# Fitting a nanobody to a bacterial SCP-2 protein

The target is a bacterial protein of the SCP-2 sterol transfer family, or possibly one domain of it. The site is a mostly helical surface, together with nearby loops and both ends of the chain.

Target sequence: MTELFSPEWMQAYAQQWNTEPELTEALGKIHFSSVIGYGFEDESEPRGVISIVNGQVTYAGTYNSQKLNWDLRADSHHWQQWLTNGLNMMGVSMAYMTRKLQFRVGDYLAMIKDPRMAGPFIKSFTVMSRV

Starting nanobody (VHH): EVQLVESGGGLVKPGGSLRLSCAASGFTFSDYAMAWFRQAPGKEREFVSKILSNGTTFYADSVKGRFTISRDNAKNSLYLQMNSLRAEDTAVYYCARFGIEHKVPEYIWGQGTLVTVSS

Backbone model:
């Protein structure tokens, strides 16, 4: 059995990310490069990490003290709900405002104001459901 | 007890159509994503299509444009409309429930229904 955000899960997610033009092409146009951690609210460190260079994932695996640009946390119950039910822009905004989706690193408000980033961010959650 | 029961498989000529159904029971259907997988003789089980509770769909490249997944949450039913069938679509098709249990993504599988595409 493969846990959510395990190295194996993160590698499968990277494969799905890298085949999605609404991520790779859209983020490539703005030369988006970033390191994103994913994990649970009750843990001190994220479990999994992806590194993105010009919109494409070039590393996916375990958190090993990388300097993060984003660190996303939620209870496992909320991850389950979002990945099975689907999550749109309104849902992400509500999850953030009610603290169900926490940004321990990264400025959600600045990101959501940029339409070139907001759309790909929502799409990245949809792509998680492909895994 | 979770139960997934597929039906609608059979023999069809190339270019034909079939509609698969999956009747689900033993869980709250609308809380879970549902999927179709298939397994051809001598091959590993492969992803065909997935549908989330909100209606968002995903397809393998090999079936995109030919197959349509749908669900009816009121009837606890999952469907796969298969058009323009090809010999390579011959396989046992499995209904699957996707969820995350205790931080573990998992599928629960039906028994499968055989689809044979042959002249």
């Amino acid at each position: 059995m493969t846990e959510l955000f395990s190295p194996e899960w993160m590698q499968a997610y990277a494969q799905q990310w890298n085949t999605e033009p609404e991520l790779t092409e859209a983020l490539g146009k703005i030369h988006f490069s970033s390191v994103i951690g994913y994990g649970f609210e009750d843990e001190s460190e994220p479990r999994g990490v992806i590194s993105i260079v010009n919109g494409q994932v070039t590393y996916a695996g375990t958190y090993n003290s990388q300097k993060l640009n984003w660190d996303l946390r939620a209870d496992s119950h909320h991850w389950q709900q979002w990945l099975t039910n689907g999550l749109n822009m309104m849902g992400v905004s509500m999850a953030y405002m009610t603290r169900k989706l926490q940004f321990r690193v990264g400025d959600y408000l600045a990101m959501i104001k940029d339409p070139r980033m907001a759309g790909p961010f929502i799409k990245s959650f949809t792509v998680m459901s492909r895994v | 007890e979770v139960q997934l029961v597929e039906s609608g498989g059979g023999l069809v000529k190339p270019g034909g159509s079939l509609r698969l159904s999956c009747a689900a029971s033993g869980f709250t259907f609308s809380d879970y994503a549902m999927a179709w997988f298939r397994q051809a003789p001598g091959k590993e089980r492969e992803f065909v299509s997935k549908i989330l509770s909100n209606g968002t769909t995903f397809y393998a490249d090999s079936v995109k444009g030919r197959f349509t997944i749908s669900r009816d949450n009121a009837k606890n039913s999952l469907y796969l409309q298969m058009n323009s069938l090809r010999a390579e679509d011959t396989a046992v098709y499995y209904c699957a429930r996707f969820g995350i249990e205790h931080k573990v993504p998992e599928y629960i599988w039906g028994q499968g229904t055989l689809v044979t595409v042959s002249s």

All structures and binding outcomes here are computed rather than measured. Numbering runs sequentially along each chain, not by an antibody scheme. Each step makes one change to the incumbent, the best design so far, and is compared with it.

## CDR2 and CDR3 against the helices and N-terminus

Step 1 is Ser53Thr in CDR2, and predicted binding worsens. Both residues hydrogen bond to target Asn85 and pair backbones with target Thr84. Threonine adds packing on Thr84 but gives up serine's additional hydrogen bond to that backbone and its packing on Asn85. Binder Phe98 also loses touch with Thr84. In this setting the losses probably outweigh the gain, and serine stays.

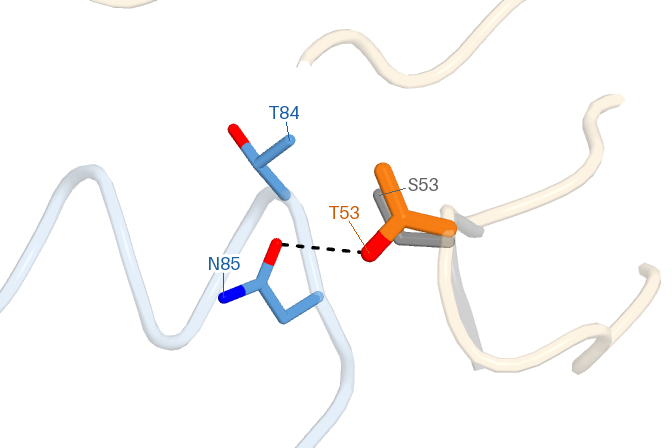
Ser53Thr beside target Thr84 and Asn85, with the old side chain gray, the new one orange and target residues blue. Only one of the repeated predictions is pictured each time, with dashes for its possible hydrogen bonds; only those that persist from model to model count as bonds in the text.

As for step 2, Glu106Trp in CDR3, predicted binding suffers badly. Glutamate only grazes target Met1, whereas tryptophan rests against it, and binder Val104 picks up target Glu3. These added contacts don't explain the drop.

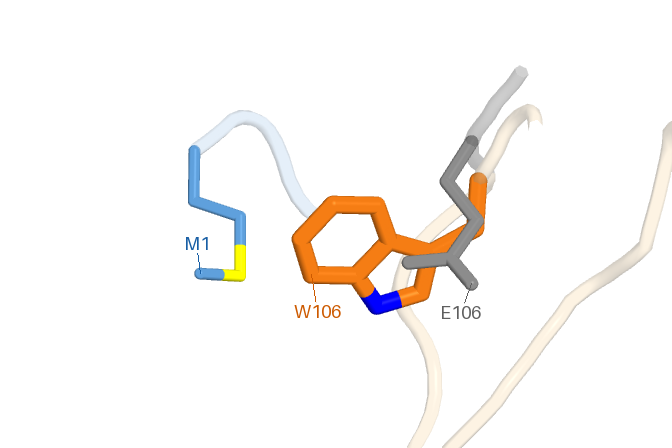
Glu106Trp beside target Met1.

With Phe58Asp in CDR2, step 3, the modelled complex seems more tightly bound. Phenylalanine lies against target Thr126, Ser129 and Arg130. Aspartate still touches Thr126 and Arg130, and forms salt bridges with target Lys123 and Arg130. Pairing with this basic patch plausibly outweighs repulsion from nearby target Glu20.

The neighbors shift too. Binder Phe47 meets Arg130, Lys50 settles against Ser129, and Leu52 trades Ser129 for target Asn85. Binder Ser53 loses its additional bond to the Thr84 backbone, and binder Lys103 its salt bridge to target Asp42. Asp58 is carried forward.

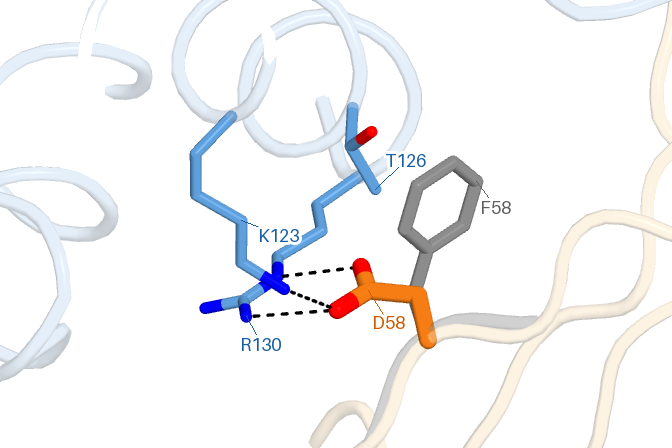
Phe58Asp with target Lys123, Thr126 and Arg130, the old binder laid onto the new pose.

Step 4, Val104Leu in CDR3: a much worse predicted binder. Valine in this incumbent contacts target Met1 and Glu3, while leucine contacts Thr2 and Glu3. Binder Asn54 also comes away from target Gly86. Losing Met1 may be part of the cost.

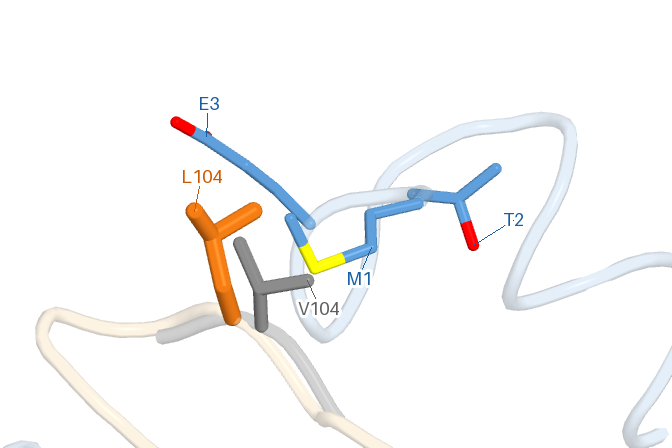
Val104Leu beside target Met1, Thr2 and Glu3.

Step 5 concerns Pro105Glu in CDR3, and predicted binding worsens sharply. Proline only brushes target residues Met1 through Leu4, Trp9 and Val131. The glutamate variant cannot be placed reliably, so its contacts are unknown. Proline restricts the backbone, and may matter here by holding the loop in shape.

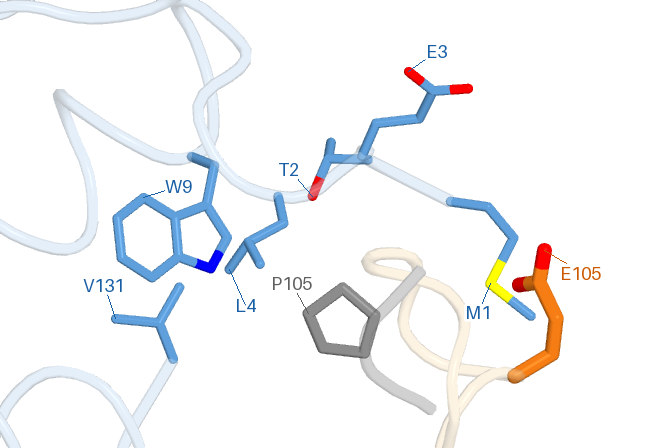
Pro105Glu laid onto the earlier design's pose, with target Met1 through Leu4, Trp9 and Val131.

Turning to Asn54Asp in CDR2, step 6, computed binding suffers heavily. Aspartate keeps the backbone pairing and packing with target Asn85, but loses asparagine's further hydrogen bond to that backbone and its contact with target Gly86. A likely reason is that an amide can donate a hydrogen bond to a carbonyl, and a carboxylate cannot.

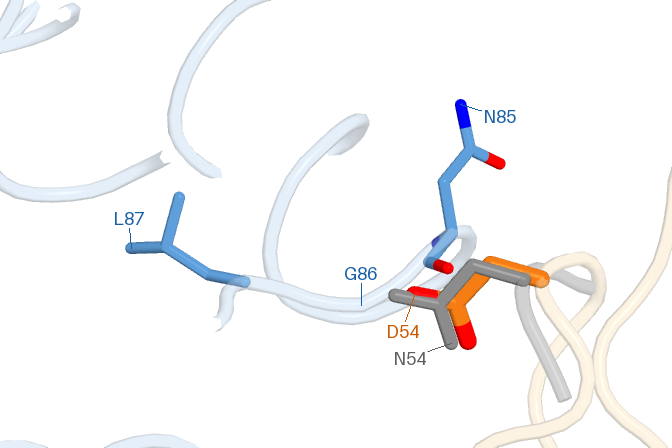
Asn54Asp beside target Asn85, Gly86 and Leu87.

## The middle of CDR3

With His102Gly, step 7, the complex is predicted to be more tightly bound. Histidine has no consistent partner on the target, and glycine only just reaches target Ser76, so contacts explain little. Glycine might let the loop bend more comfortably. The incumbent now carries Asp58 and Gly102.

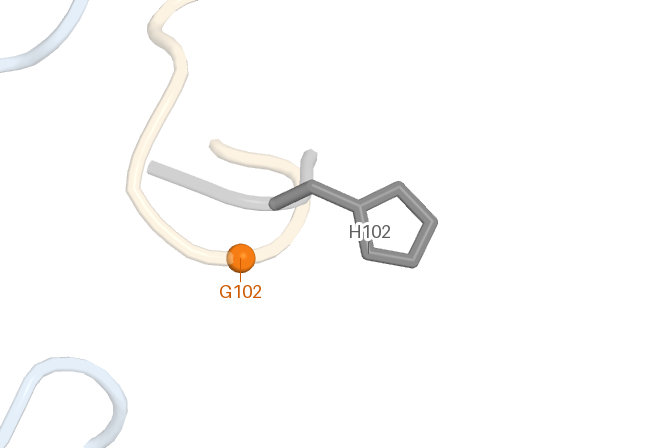
His102Gly, with no target residue close enough to be drawn.

Step 8, Lys103Trp: a far weaker binder in the prediction. Lysine pairs backbones with target Leu4, lies against Phe40 and Ser76, and forms a salt bridge with Glu43, despite target Arg47 nearby. The tryptophan variant yields no trustworthy pose. This spot probably suits a slim, flexible chain with a positive tip better than a bulky neutral ring.

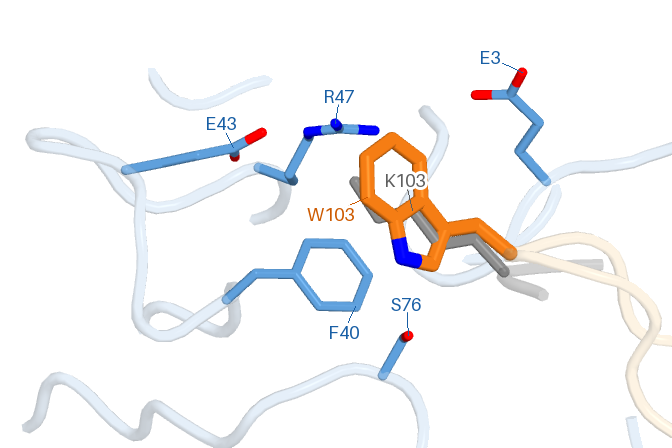
Lys103Trp among target Glu3, Phe40, Glu43, Arg47 and Ser76.

## The two ends of the target chain

The change in step 9 is Asp58Phe, a reversal in CDR2, and predicted binding worsens greatly. The ring regains target Ser129 but forfeits the salt bridges to Lys123 and Arg130. Binder Phe47 leaves Arg130, and Leu52 swaps target Asn85 and Gly86 for Ser129. Restored contacts from binder Asp31 to target Thr84 and from Ser53 to Asn85 don't compensate. This supports the charge-pairing explanation, and Asp58 stays.

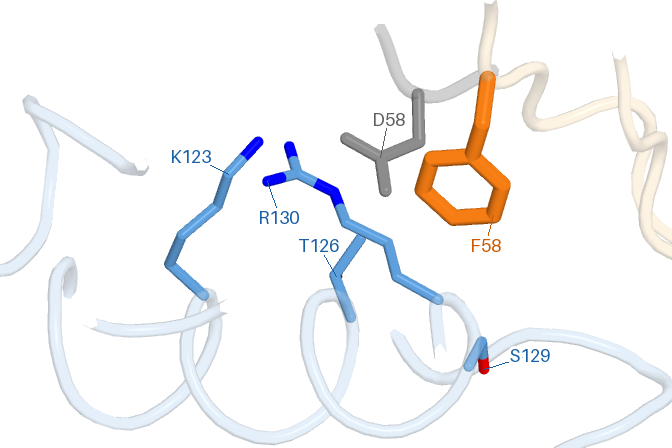
Asp58Phe beside target Lys123, Thr126, Ser129 and Arg130.

In the case of Val104Tyr in CDR3, step 10, predicted binding is essentially unaffected. Valine here touches target Met1. Tyrosine keeps that contact and adds Glu3, which binder Pro105 loses. Since this large ring is tolerated, leucine's problem seems more likely to be shape or the loss of Met1 than size. Valine remains.

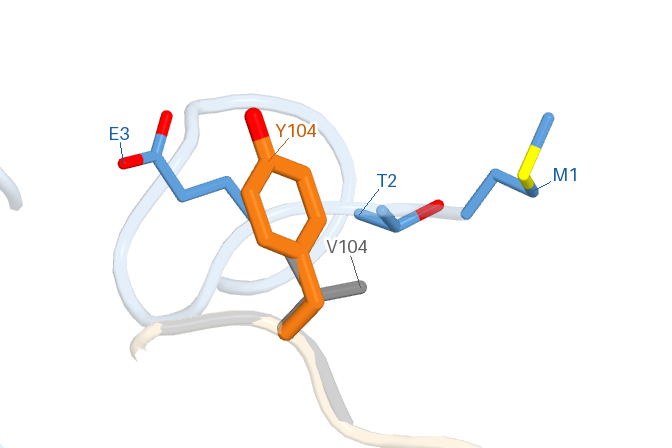
Val104Tyr beside target Met1, Thr2 and Glu3.

With Tyr107Phe in CDR3, step 11, the modelled complex seems far more loosely bound. Tyrosine hydrogen bonds to the backbone of target Ser129 and Arg130 and leans on Val131. No dependable arrangement emerges for the phenylalanine variant. Only the hydroxyl is removed, which suggests that its bonds anchor the target's C-terminus.

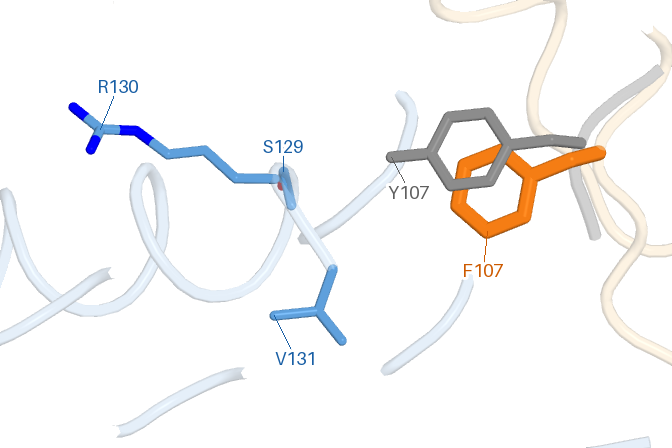
Tyr107Phe laid onto the earlier design's pose, with target Ser129, Arg130 and Val131.

## Around target Thr84 and Arg130

Step 12, Ser53Thr in CDR2, now alongside Asp58 and Gly102: a better predicted binder. Threonine keeps the backbone pairing with target Thr84 and the hydrogen bond to Asn85, and adds packing against Thr84. Serine in this incumbent already lacks the contacts that the same change sacrifices in step 1, so the extra methyl group plausibly comes at little cost. Thr53 joins the incumbent.

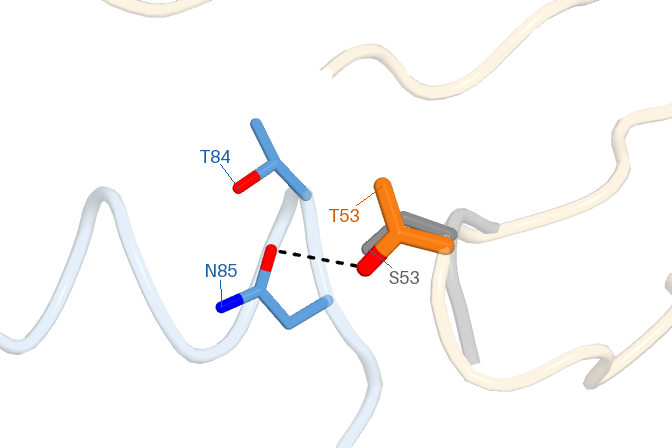
Ser53Thr beside target Thr84 and Asn85.

Step 13 is Ile100Val in CDR3, and predicted binding holds. Both residues sit against target Gln80 and Leu83 and hydrogen bond to Gln80 through their own backbone. Isoleucine's extra carbon appears dispensable, though the incumbent keeps it.

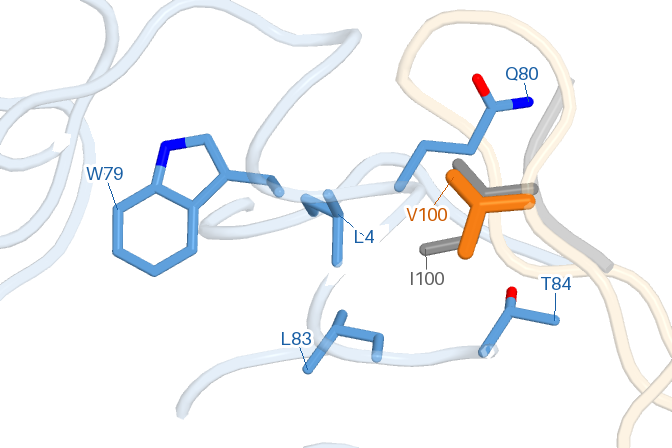
Ile100Val among target Leu4, Trp79, Gln80, Leu83 and Thr84.

As for Tyr59Leu in CDR2, step 14, computed binding is about the same. The hydrogen bond to target Arg130 comes from the binder's backbone and survives the change, which is presumably why the side chain matters little. Tyrosine is retained.

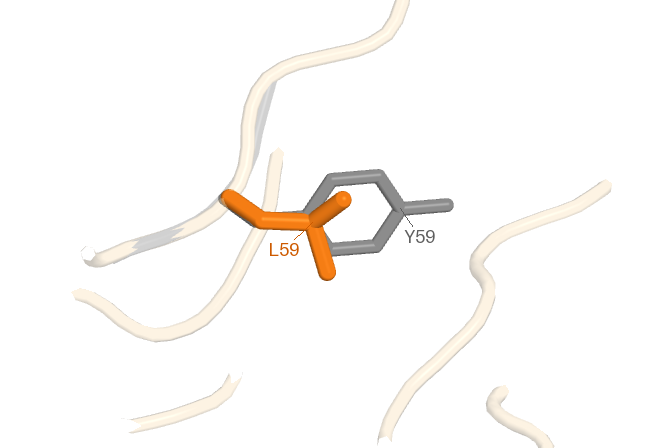
Tyr59Leu, with no target residue near enough to be drawn.

With Asp58Tyr in CDR2, step 15, the predicted complex looks much more loosely bound. Tyrosine hydrogen bonds to the backbone of target Thr126 and covers Thr126, Ser129 and Arg130, but aspartate's salt bridges vanish. Binder Phe47, Lys50 and Leu52 lose their packing on target Arg130, Ser129 and Gly86, respectively.

Gains elsewhere, between binder Leu52, Gly102 and Lys103 and target Ser129, Ser76 and Asp42, fall short. Both aromatic residues trail aspartate here, again pointing to charge.

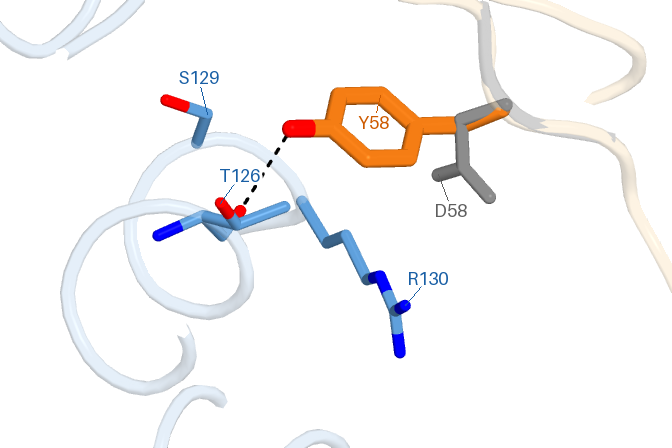
Asp58Tyr with target Thr126, Ser129 and Arg130, the old binder laid onto the new pose.

Step 16, Phe98Glu in CDR3: a much poorer predicted binder. Phenylalanine rests on target Leu83, while the variant's placement is too uncertain to read contacts from. Putting a charge against that nonpolar side chain is probably costly.

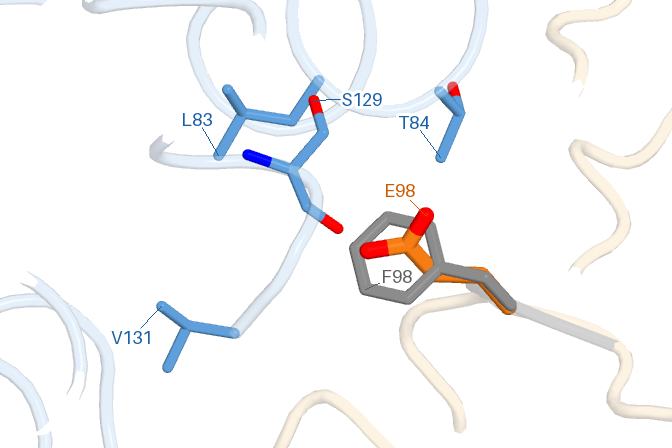
Phe98Glu laid onto the earlier design's pose, with target Leu83, Thr84, Ser129 and Val131.

## The whole interface

The best design comes from step 12 and carries Ser53Thr, Phe58Asp and His102Gly. It is predicted to bind far better than the start, and its interface is modelled with confidence.

Final sequence: EVQLVESGGGLVKPGGSLRLSCAASGFTFSDYAMAWFRQAPGKEREFVSKILTNGTTDYADSVKGRFTISRDNAKNSLYLQMNSLRAEDTAVYYCARFGIEGKVPEYIWGQGTLVTVSS

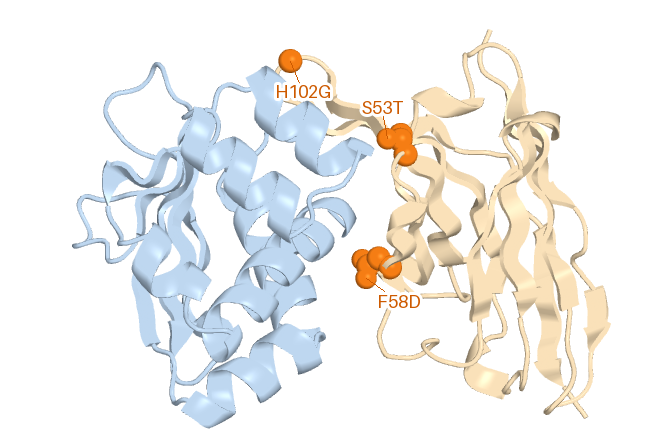
The final complex, with the target pale blue, the binder pale orange and side chains that differ from the start as orange spheres.

In CDR2, the predictions favor aspartate at 58 facing target Lys123 and Arg130, and an amide at 54 for the backbone of target Asn85. They favor threonine at 53 with Asp58 and Gly102 present, but not in the starting design.

In CDR3, they favor a nonpolar ring at 98, glycine at 102, lysine at 103 near target Glu43, proline at 105, and tyrosine with its hydroxyl at 107. There is room for leucine at 59, valine at 100 or tyrosine at 104.

The predictions argue against aromatics at 58, acids at 54, 98 and 105, leucine at 104, and tryptophan at 103 or 106. On this surface, they reward matched charges and hydrogen bonds to the target's backbone more consistently than added bulk.